# Minibinder recognition of a bacterial BolA/IbaG family protein

The target was a bacterial BolA/IbaG family iron-sulfur metabolism protein.

Target sequence: MIEDLQERIESAIPEAVVEVSGEGNRFEIRVVAQAFEGLSRVKRQQAVYAAIGDLISSGAVHAVTIRALTPAEAG

Starting binder: HRVSGRDLDEALKVVDRLGWKREILSRERRGGRVFLTVYFEPPDGGEFLVAVNAPEREFLAELRETLRAFLRAVEAQ

Here is the predicted structure of the unmutated complex.
Amino acid sequence: MIEDLQERIESAIPEAVVEVSGEGNRFEIRVVAQAFEGLSRVKRQQAVYAAIGDLISSGAVHAVTIRALTPAEAG
Amino acid sequence: HRVSGRDLDEALKVVDRLGWKREILSRERRGGRVFLTVYFEPPDGGEFLVAVNAPEREFLAELRETLRAFLRAVEAQ
Repeated sequence: MIEDLQERIESAIPEAVVEVSGEGNRFEIRVVAQAFEGLSRVKRQQAVYAAIGDLISSGAVHAVTIRALTPAEAG
Repeated sequence: HRVSGRDLDEALKVVDRLGWKREILSRERRGGRVFLTVYFEPPDGGEFLVAVNAPEREFLAELRETLRAFLRAVEAQ
């Protein structure tokens, strides 16, 4: 699951640095991407959630916490 | 056992000690499960989305556990 979450987000967001942790059905996700520059905070979250939302809606993932940052904010 | 808005408010109060703005973005009941997405805005930048999907009877326990893990991660920073 960790690898699947990571691969989905990396495929959806160019040059993203993705860190996924957790176990069972609960995961924490940190995404750092230059592509977030100029996007509203809601749009950043929507971009990440779009890559993985079907895993959550299907019940394969019960809970996720997502943090989306630019490299400058991660800095 | 049906999850109420009051139950959600009680569970979410644990996060209020951070003083962060929060907003429930979606709340749905479908196929015996409850879906919740909650948005948090820390004052120093970088927002969080917490999403939980669990069966109705287990939902509040799942949400509380998720919020506890969220707080641990945030407070360790």

All structures and binding effects described here are model predictions, and experiments might show something different.

## Candidate 1: G45->H and N53->Q

Together, the binder mutations G45->H and N53->Q raised predicted affinity, and this candidate became the working design. On strand 3, Q53 kept the backbone pairing with target H62, traded a hydrogen bond to the target's I56 backbone for one to that of V61, and packed against I56 and H62. Binder V52 also met target A63. Loop residue H45 found no steady partner, so glutamine's longer reach seemed the likelier cause, although it was not tested alone.

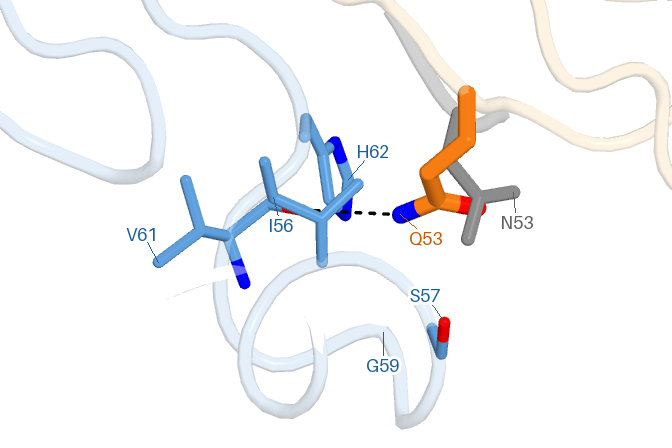
N53->Q, with the old side chain gray, the new one orange, and target I56, S57, G59, V61 and H62 blue. Only one of the repeated predictions is pictured each time, with dashes for its possible hydrogen bonds; the text goes by what most predictions agree on, which may be fewer bonds.

## Candidate 2: E47->D

Predicted affinity was higher with E47->D, which was carried forward. Both acids formed a salt bridge with target R41, but D47 added a hydrogen bond from its backbone to target Q45, while binder V52 lost its packing. The shorter side chain may have let this loop sit closer without giving up the charge pair.

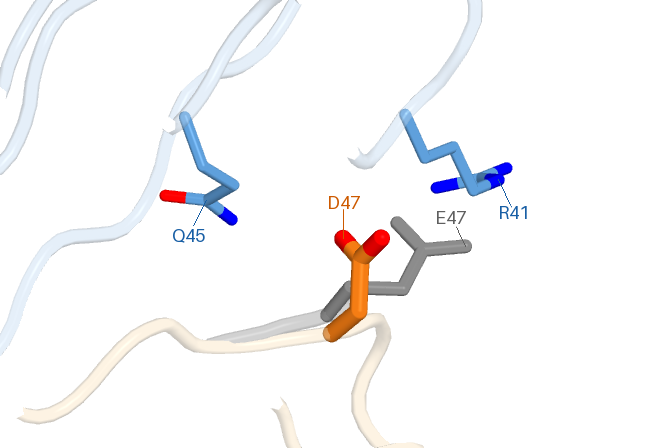
E47->D beside target R41 and Q45.

## Candidate 3: A51->L and E65->R

Combining A51->L with E65->R lowered predicted affinity, and neither was kept. On strand 3, L51 reached target I56 as well as Y49, but binder D47 lost its bond to target Q45. On helix 2, R65 put a positive charge near target R26, which E65 had only grazed. Either repulsion or extra bulk on the paired strand could have been responsible.

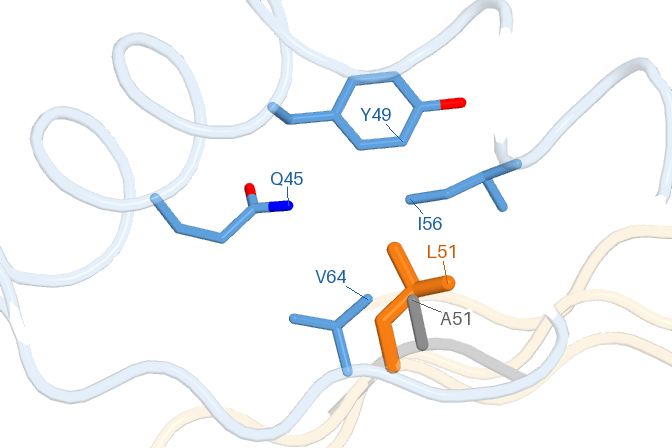
A51->L among target Q45, Y49, I56 and V64.

## Candidate 4: F35->Y, H45->N, D47->L and A51->L

With F35->Y, H45->N, D47->L and A51->L, predicted affinity was much lower, so the working design stood. L47 could not form the salt bridge to target R41, and Y35 on strand 2 lost most of phenylalanine's packing against target I56 and S57. These losses plausibly outweighed new contacts from N45 to target E73 and from L51 to target I56 and I66.

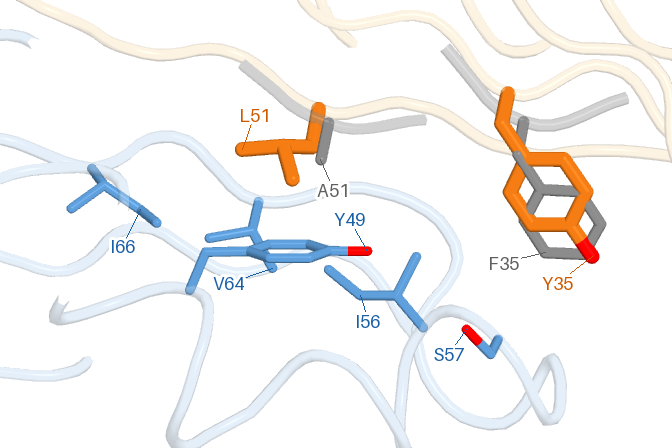
A51->L and F35->Y with target Y49, I56, S57, V64 and I66.

## Candidate 5: V52->N

The single mutation V52->N gave lower predicted affinity and was dropped. Both side chains only brushed the target near H62 and A63, so the contacts did not explain the result. Asparagine's weaker preference for β structure may have unsettled strand 3.

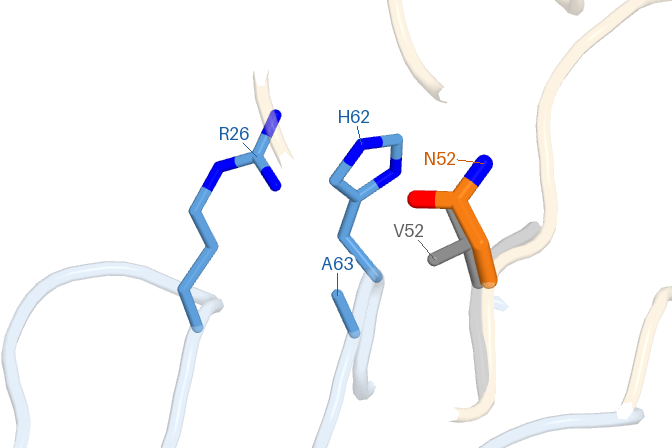
V52->N near target R26, H62 and A63.

## Candidate 6: G46->S, F48->W, A51->V and E62->F

The set G46->S, F48->W, A51->V and E62->F made predicted affinity much lower and was discarded. Previously, F48 had rested against target R67, A51 against target Y49, and E62 had paired with target R26. The mutant could not be placed reliably on the target, leaving the cause unresolved.

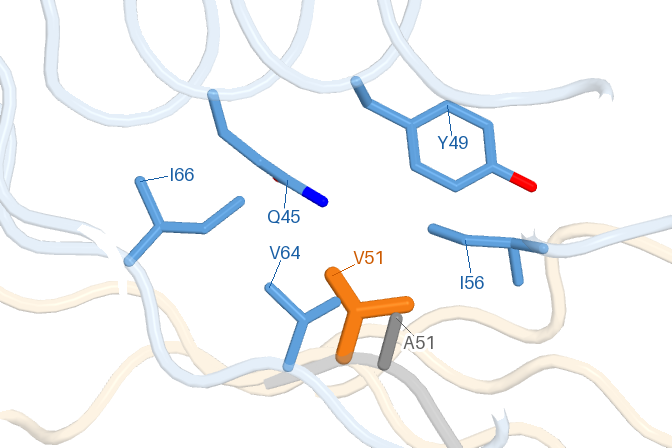
A51->V with target Q45, Y49, I56, V64 and I66.

## Candidate 7: Y39->Q, D47->K, A51->V and E62->D

After Y39->Q, D47->K, A51->V and E62->D, predicted affinity was far lower, and none was retained. K47 replaced the salt bridge to target R41 with a like charge, a probable penalty, and Q39 on strand 2 lost tyrosine's contact with target V42. Extra packing by V51 and a hydrogen bond from D62 to target H62 did not compensate.

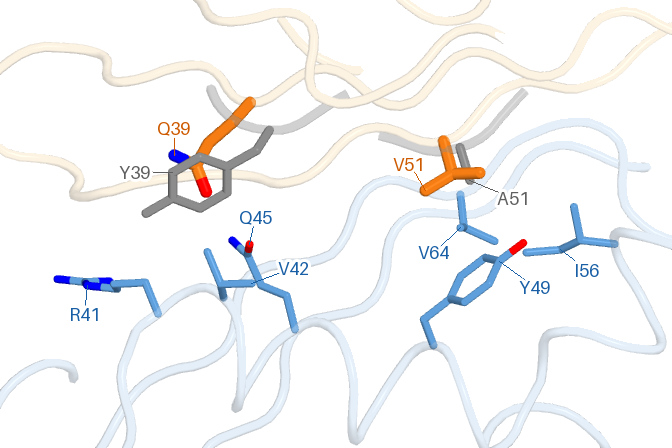
A51->V and Y39->Q with target R41, V42, Q45, Y49, I56 and V64.

## Candidate 8: F35->W

On its own, F35->W lowered predicted affinity, so F35 stayed. Tryptophan still lay against target I56 and S57 and added a hydrogen bond to the I56 backbone. The contacts offered no reason for the decline, though the larger ring may have fitted less comfortably.

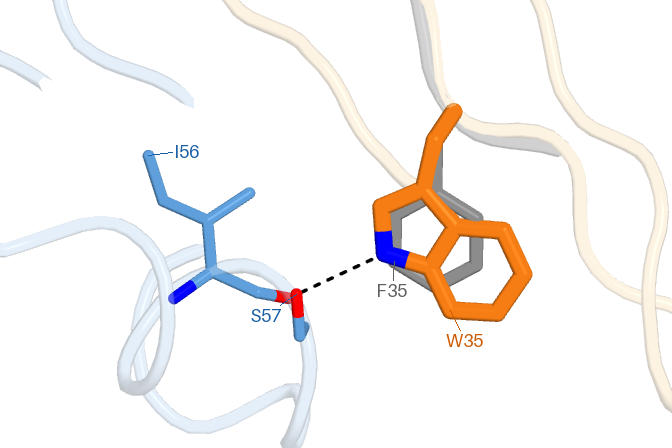
F35->W beside target I56 and S57.

## Candidate 9: F35->Y and A51->S

Pairing F35->Y with A51->S led to lower predicted affinity, and the working design was unchanged. Y35 again largely lost touch with target I56 and S57. S51 gained a hydrogen bond to target Y49, but burying a hydroxyl costs its interactions with water, which that bond may not have repaid.

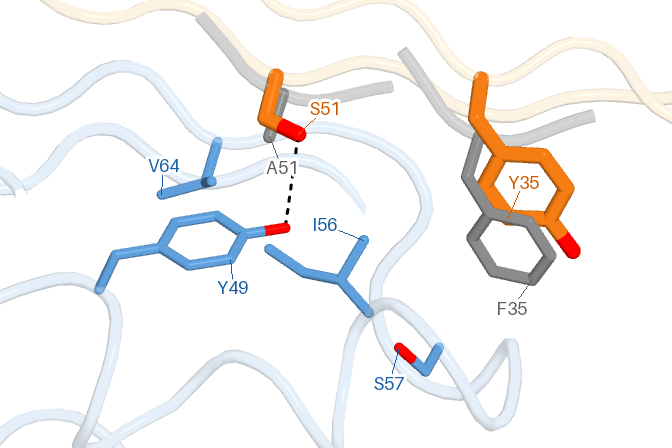
A51->S and F35->Y with target Y49, I56, S57 and V64.

## Candidate 10: D47->Q, L49->I, E62->A and E65->P

The candidate bearing D47->Q, L49->I, E62->A and E65->P had much lower predicted affinity and was set aside. Q47 and A62 gave up the salt bridges to target R41 and R26, respectively. On strand 3, β-branched I49 kept its backbone bond but lost leucine's packing against target Y49 and I66. Proline may also have distorted helix 2, though these effects could not be separated.

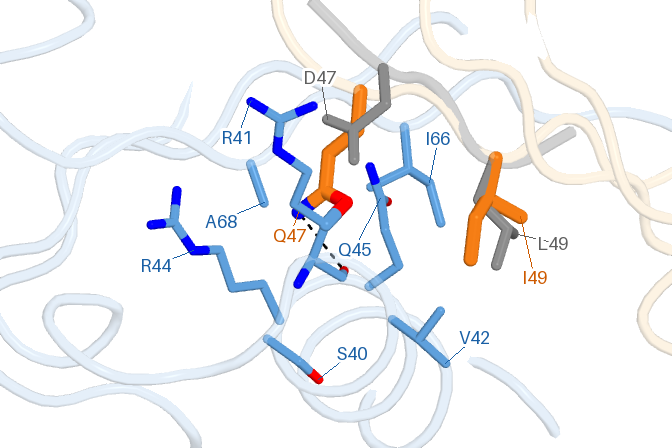
L49->I and D47->Q with target S40, R41, V42, R44, Q45, I66 and A68.

## Candidate 11: F48->Y

F48->Y raised predicted affinity and entered the working design. On strand 3, phenylalanine had leaned on target R67, whereas tyrosine engaged both T65 and R67. A ring with a polar tip probably suited these polar neighbours on the target's strand.

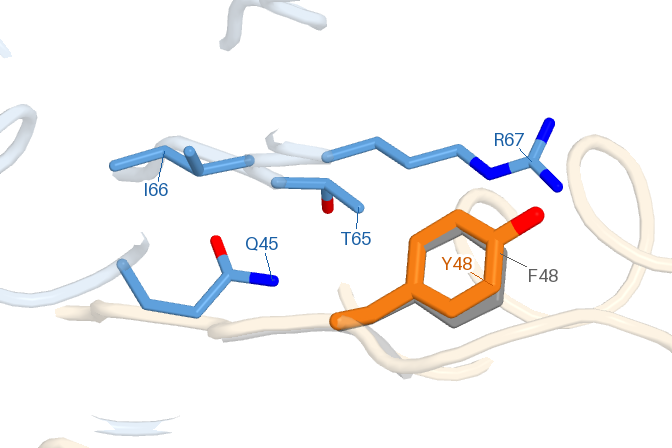
F48->Y beside target Q45, T65, I66 and R67.

## Candidate 12: Q53->I and A69->L

With Q53->I and A69->L, predicted affinity was much lower, and both were rejected. I53 retained backbone pairing but lost the hydrogen bond to target V61 and the packing against H62. Binder Y39 and D47 also lost contacts, while L69 on helix 2 scarcely reached the target. Removal of glutamine's amide was the more evident suspect.

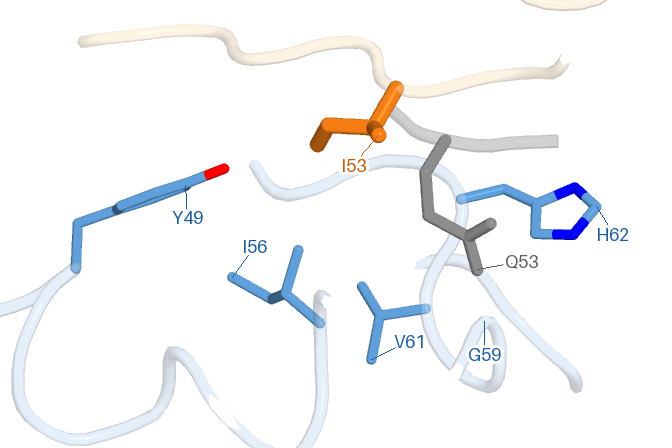
Q53->I with target Y49, I56, G59, V61 and H62.

## Candidate 13: H45->E, D47->T, Y48->T and V52->Y

Introducing H45->E, D47->T, Y48->T and V52->Y lowered predicted affinity sharply, so the working design stood. No dependable binding arrangement emerged. Removing both the acid beside target R41 and the ring over target T65 and R67 might have left the start of strand 3 unanchored.

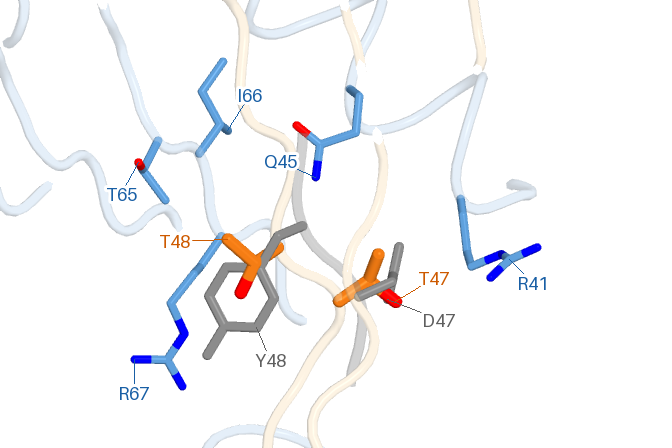
D47->T and Y48->T with target R41, Q45, T65, I66 and R67.

## Candidate 14: A54->H

A54->H left predicted affinity about the same and was not adopted. On strand 3, histidine reached target H62, where alanine had lacked a stable partner. Further contacts appeared with target R41 and E73, without a clear net benefit.

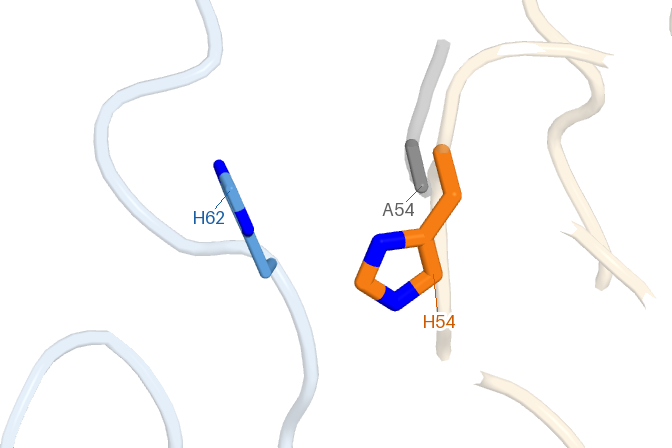
A54->H beside target H62.

## Candidate 15: A54->H and E62->F

When A54->H came with E62->F, predicted affinity was higher, and both were kept. On helix 2, F62 exchanged the salt bridge with target R26 for packing across target R26, H62 and A63, while H54 hydrogen-bonded to target H62. Since A54->H alone had been neutral, the gain appeared to need F62, perhaps because its ring covered this patch more fully. Whether it also needed H54 was unresolved.

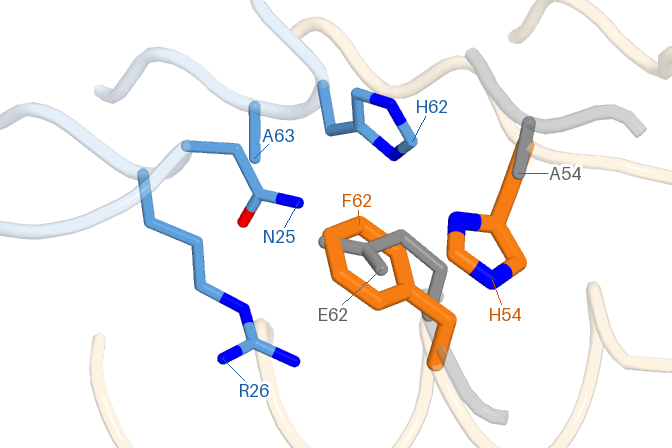
E62->F and A54->H with target N25, R26, H62 and A63.

## Candidate 16: V14->P, W20->F, H45->G and A73->L

The combination V14->P, W20->F, H45->G and A73->L gave higher predicted affinity and became the working design. On helix 2, L73 settled against target E28 and T65, where alanine had hardly reached E28. G45 gave up histidine's contacts with target E73, and neither P14 in helix 1 nor loop residue F20 steadily engaged the target. Leucine's added packing was a plausible cause, but was not isolated.

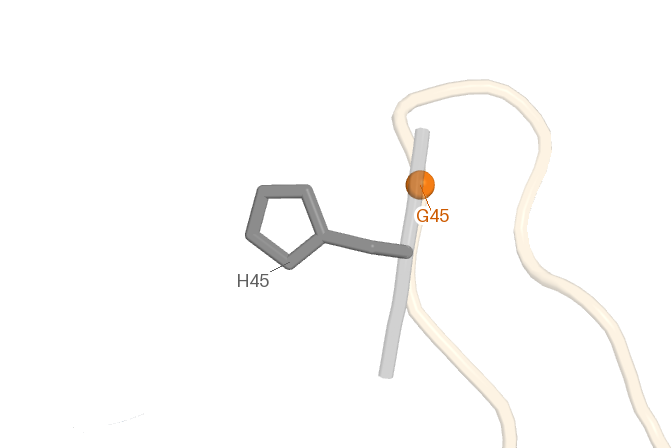
H45->G, with the old binder overlaid on the new pose and no target residue near enough to draw.

## Candidate 17: L49->K, A51->V, E65->W and L73->N

Under L49->K, A51->V, E65->W and L73->N, predicted affinity was far lower, and none was carried forward. K49 lost packing against target Y49 and I66, as did N73 against target E28 and T65. W65 replaced a salt bridge to target R26 with packing, and V51 reached target I56 and V64. Making both leucine sites polar probably contributed to the decline.

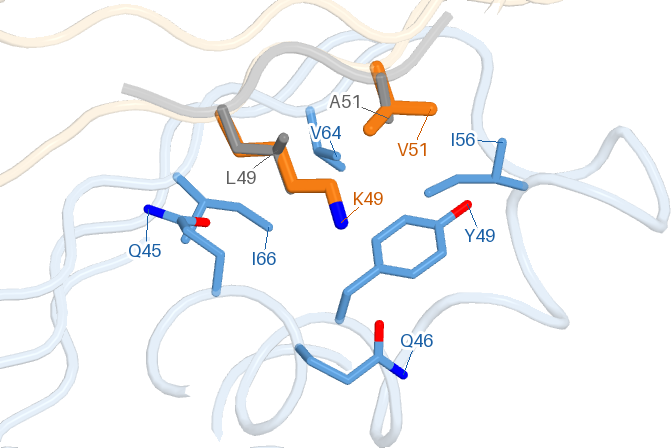
L49->K and A51->V with target Q45, Q46, Y49, I56, V64 and I66.

## What the target favored

Candidate 16 was the best overall, with a confidently modelled interface and much higher predicted affinity than the start. It carried V14->P, W20->F, E47->D, F48->Y, N53->Q, A54->H, E62->F and A73->L.

Final binder: HRVSGRDLDEALKPVDRLGFKREILSRERRGGRVFLTVYFEPPDGGDYLVAVQHPEREFLAFLRETLRAFLRLVEAQ

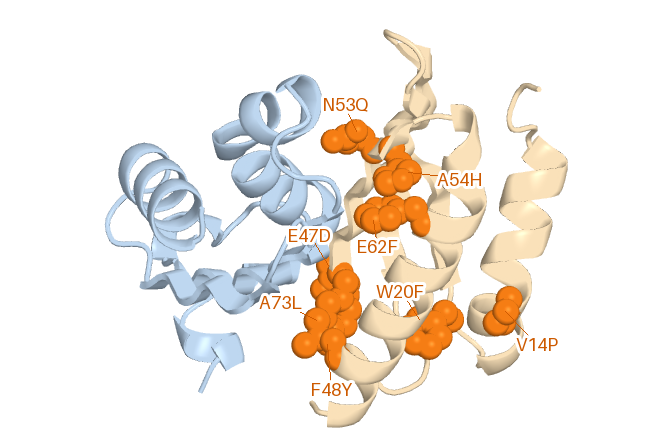
The final complex, with the target pale blue, the binder pale orange and side chains differing from the start as orange spheres.

The predictions favored a binder strand whose L49, A51 and Q53 paired backbone to backbone with target I66, V64 and H62. Along this stretch they preferred a short acid at 47 for target R41, tyrosine at 48 over target T65 and R67, leucine at 49 and a small alanine at 51 against target Y49, valine at 52, and glutamine at 53 to reach the target's V61 backbone.

Mostly hydrophobic side chains flanked the strand: F35 by target S57, Y39 by target R41 and V42, F62 with H54 around target H62, and F70 and L73 joining V50 at target T65.

The predictions disfavored W35 and N52 individually. On evidence from combined mutations only, they also argued against positive charges facing target R41 or R26, replacing A51, losing the amide at 53, and making positions 49 or 73 polar.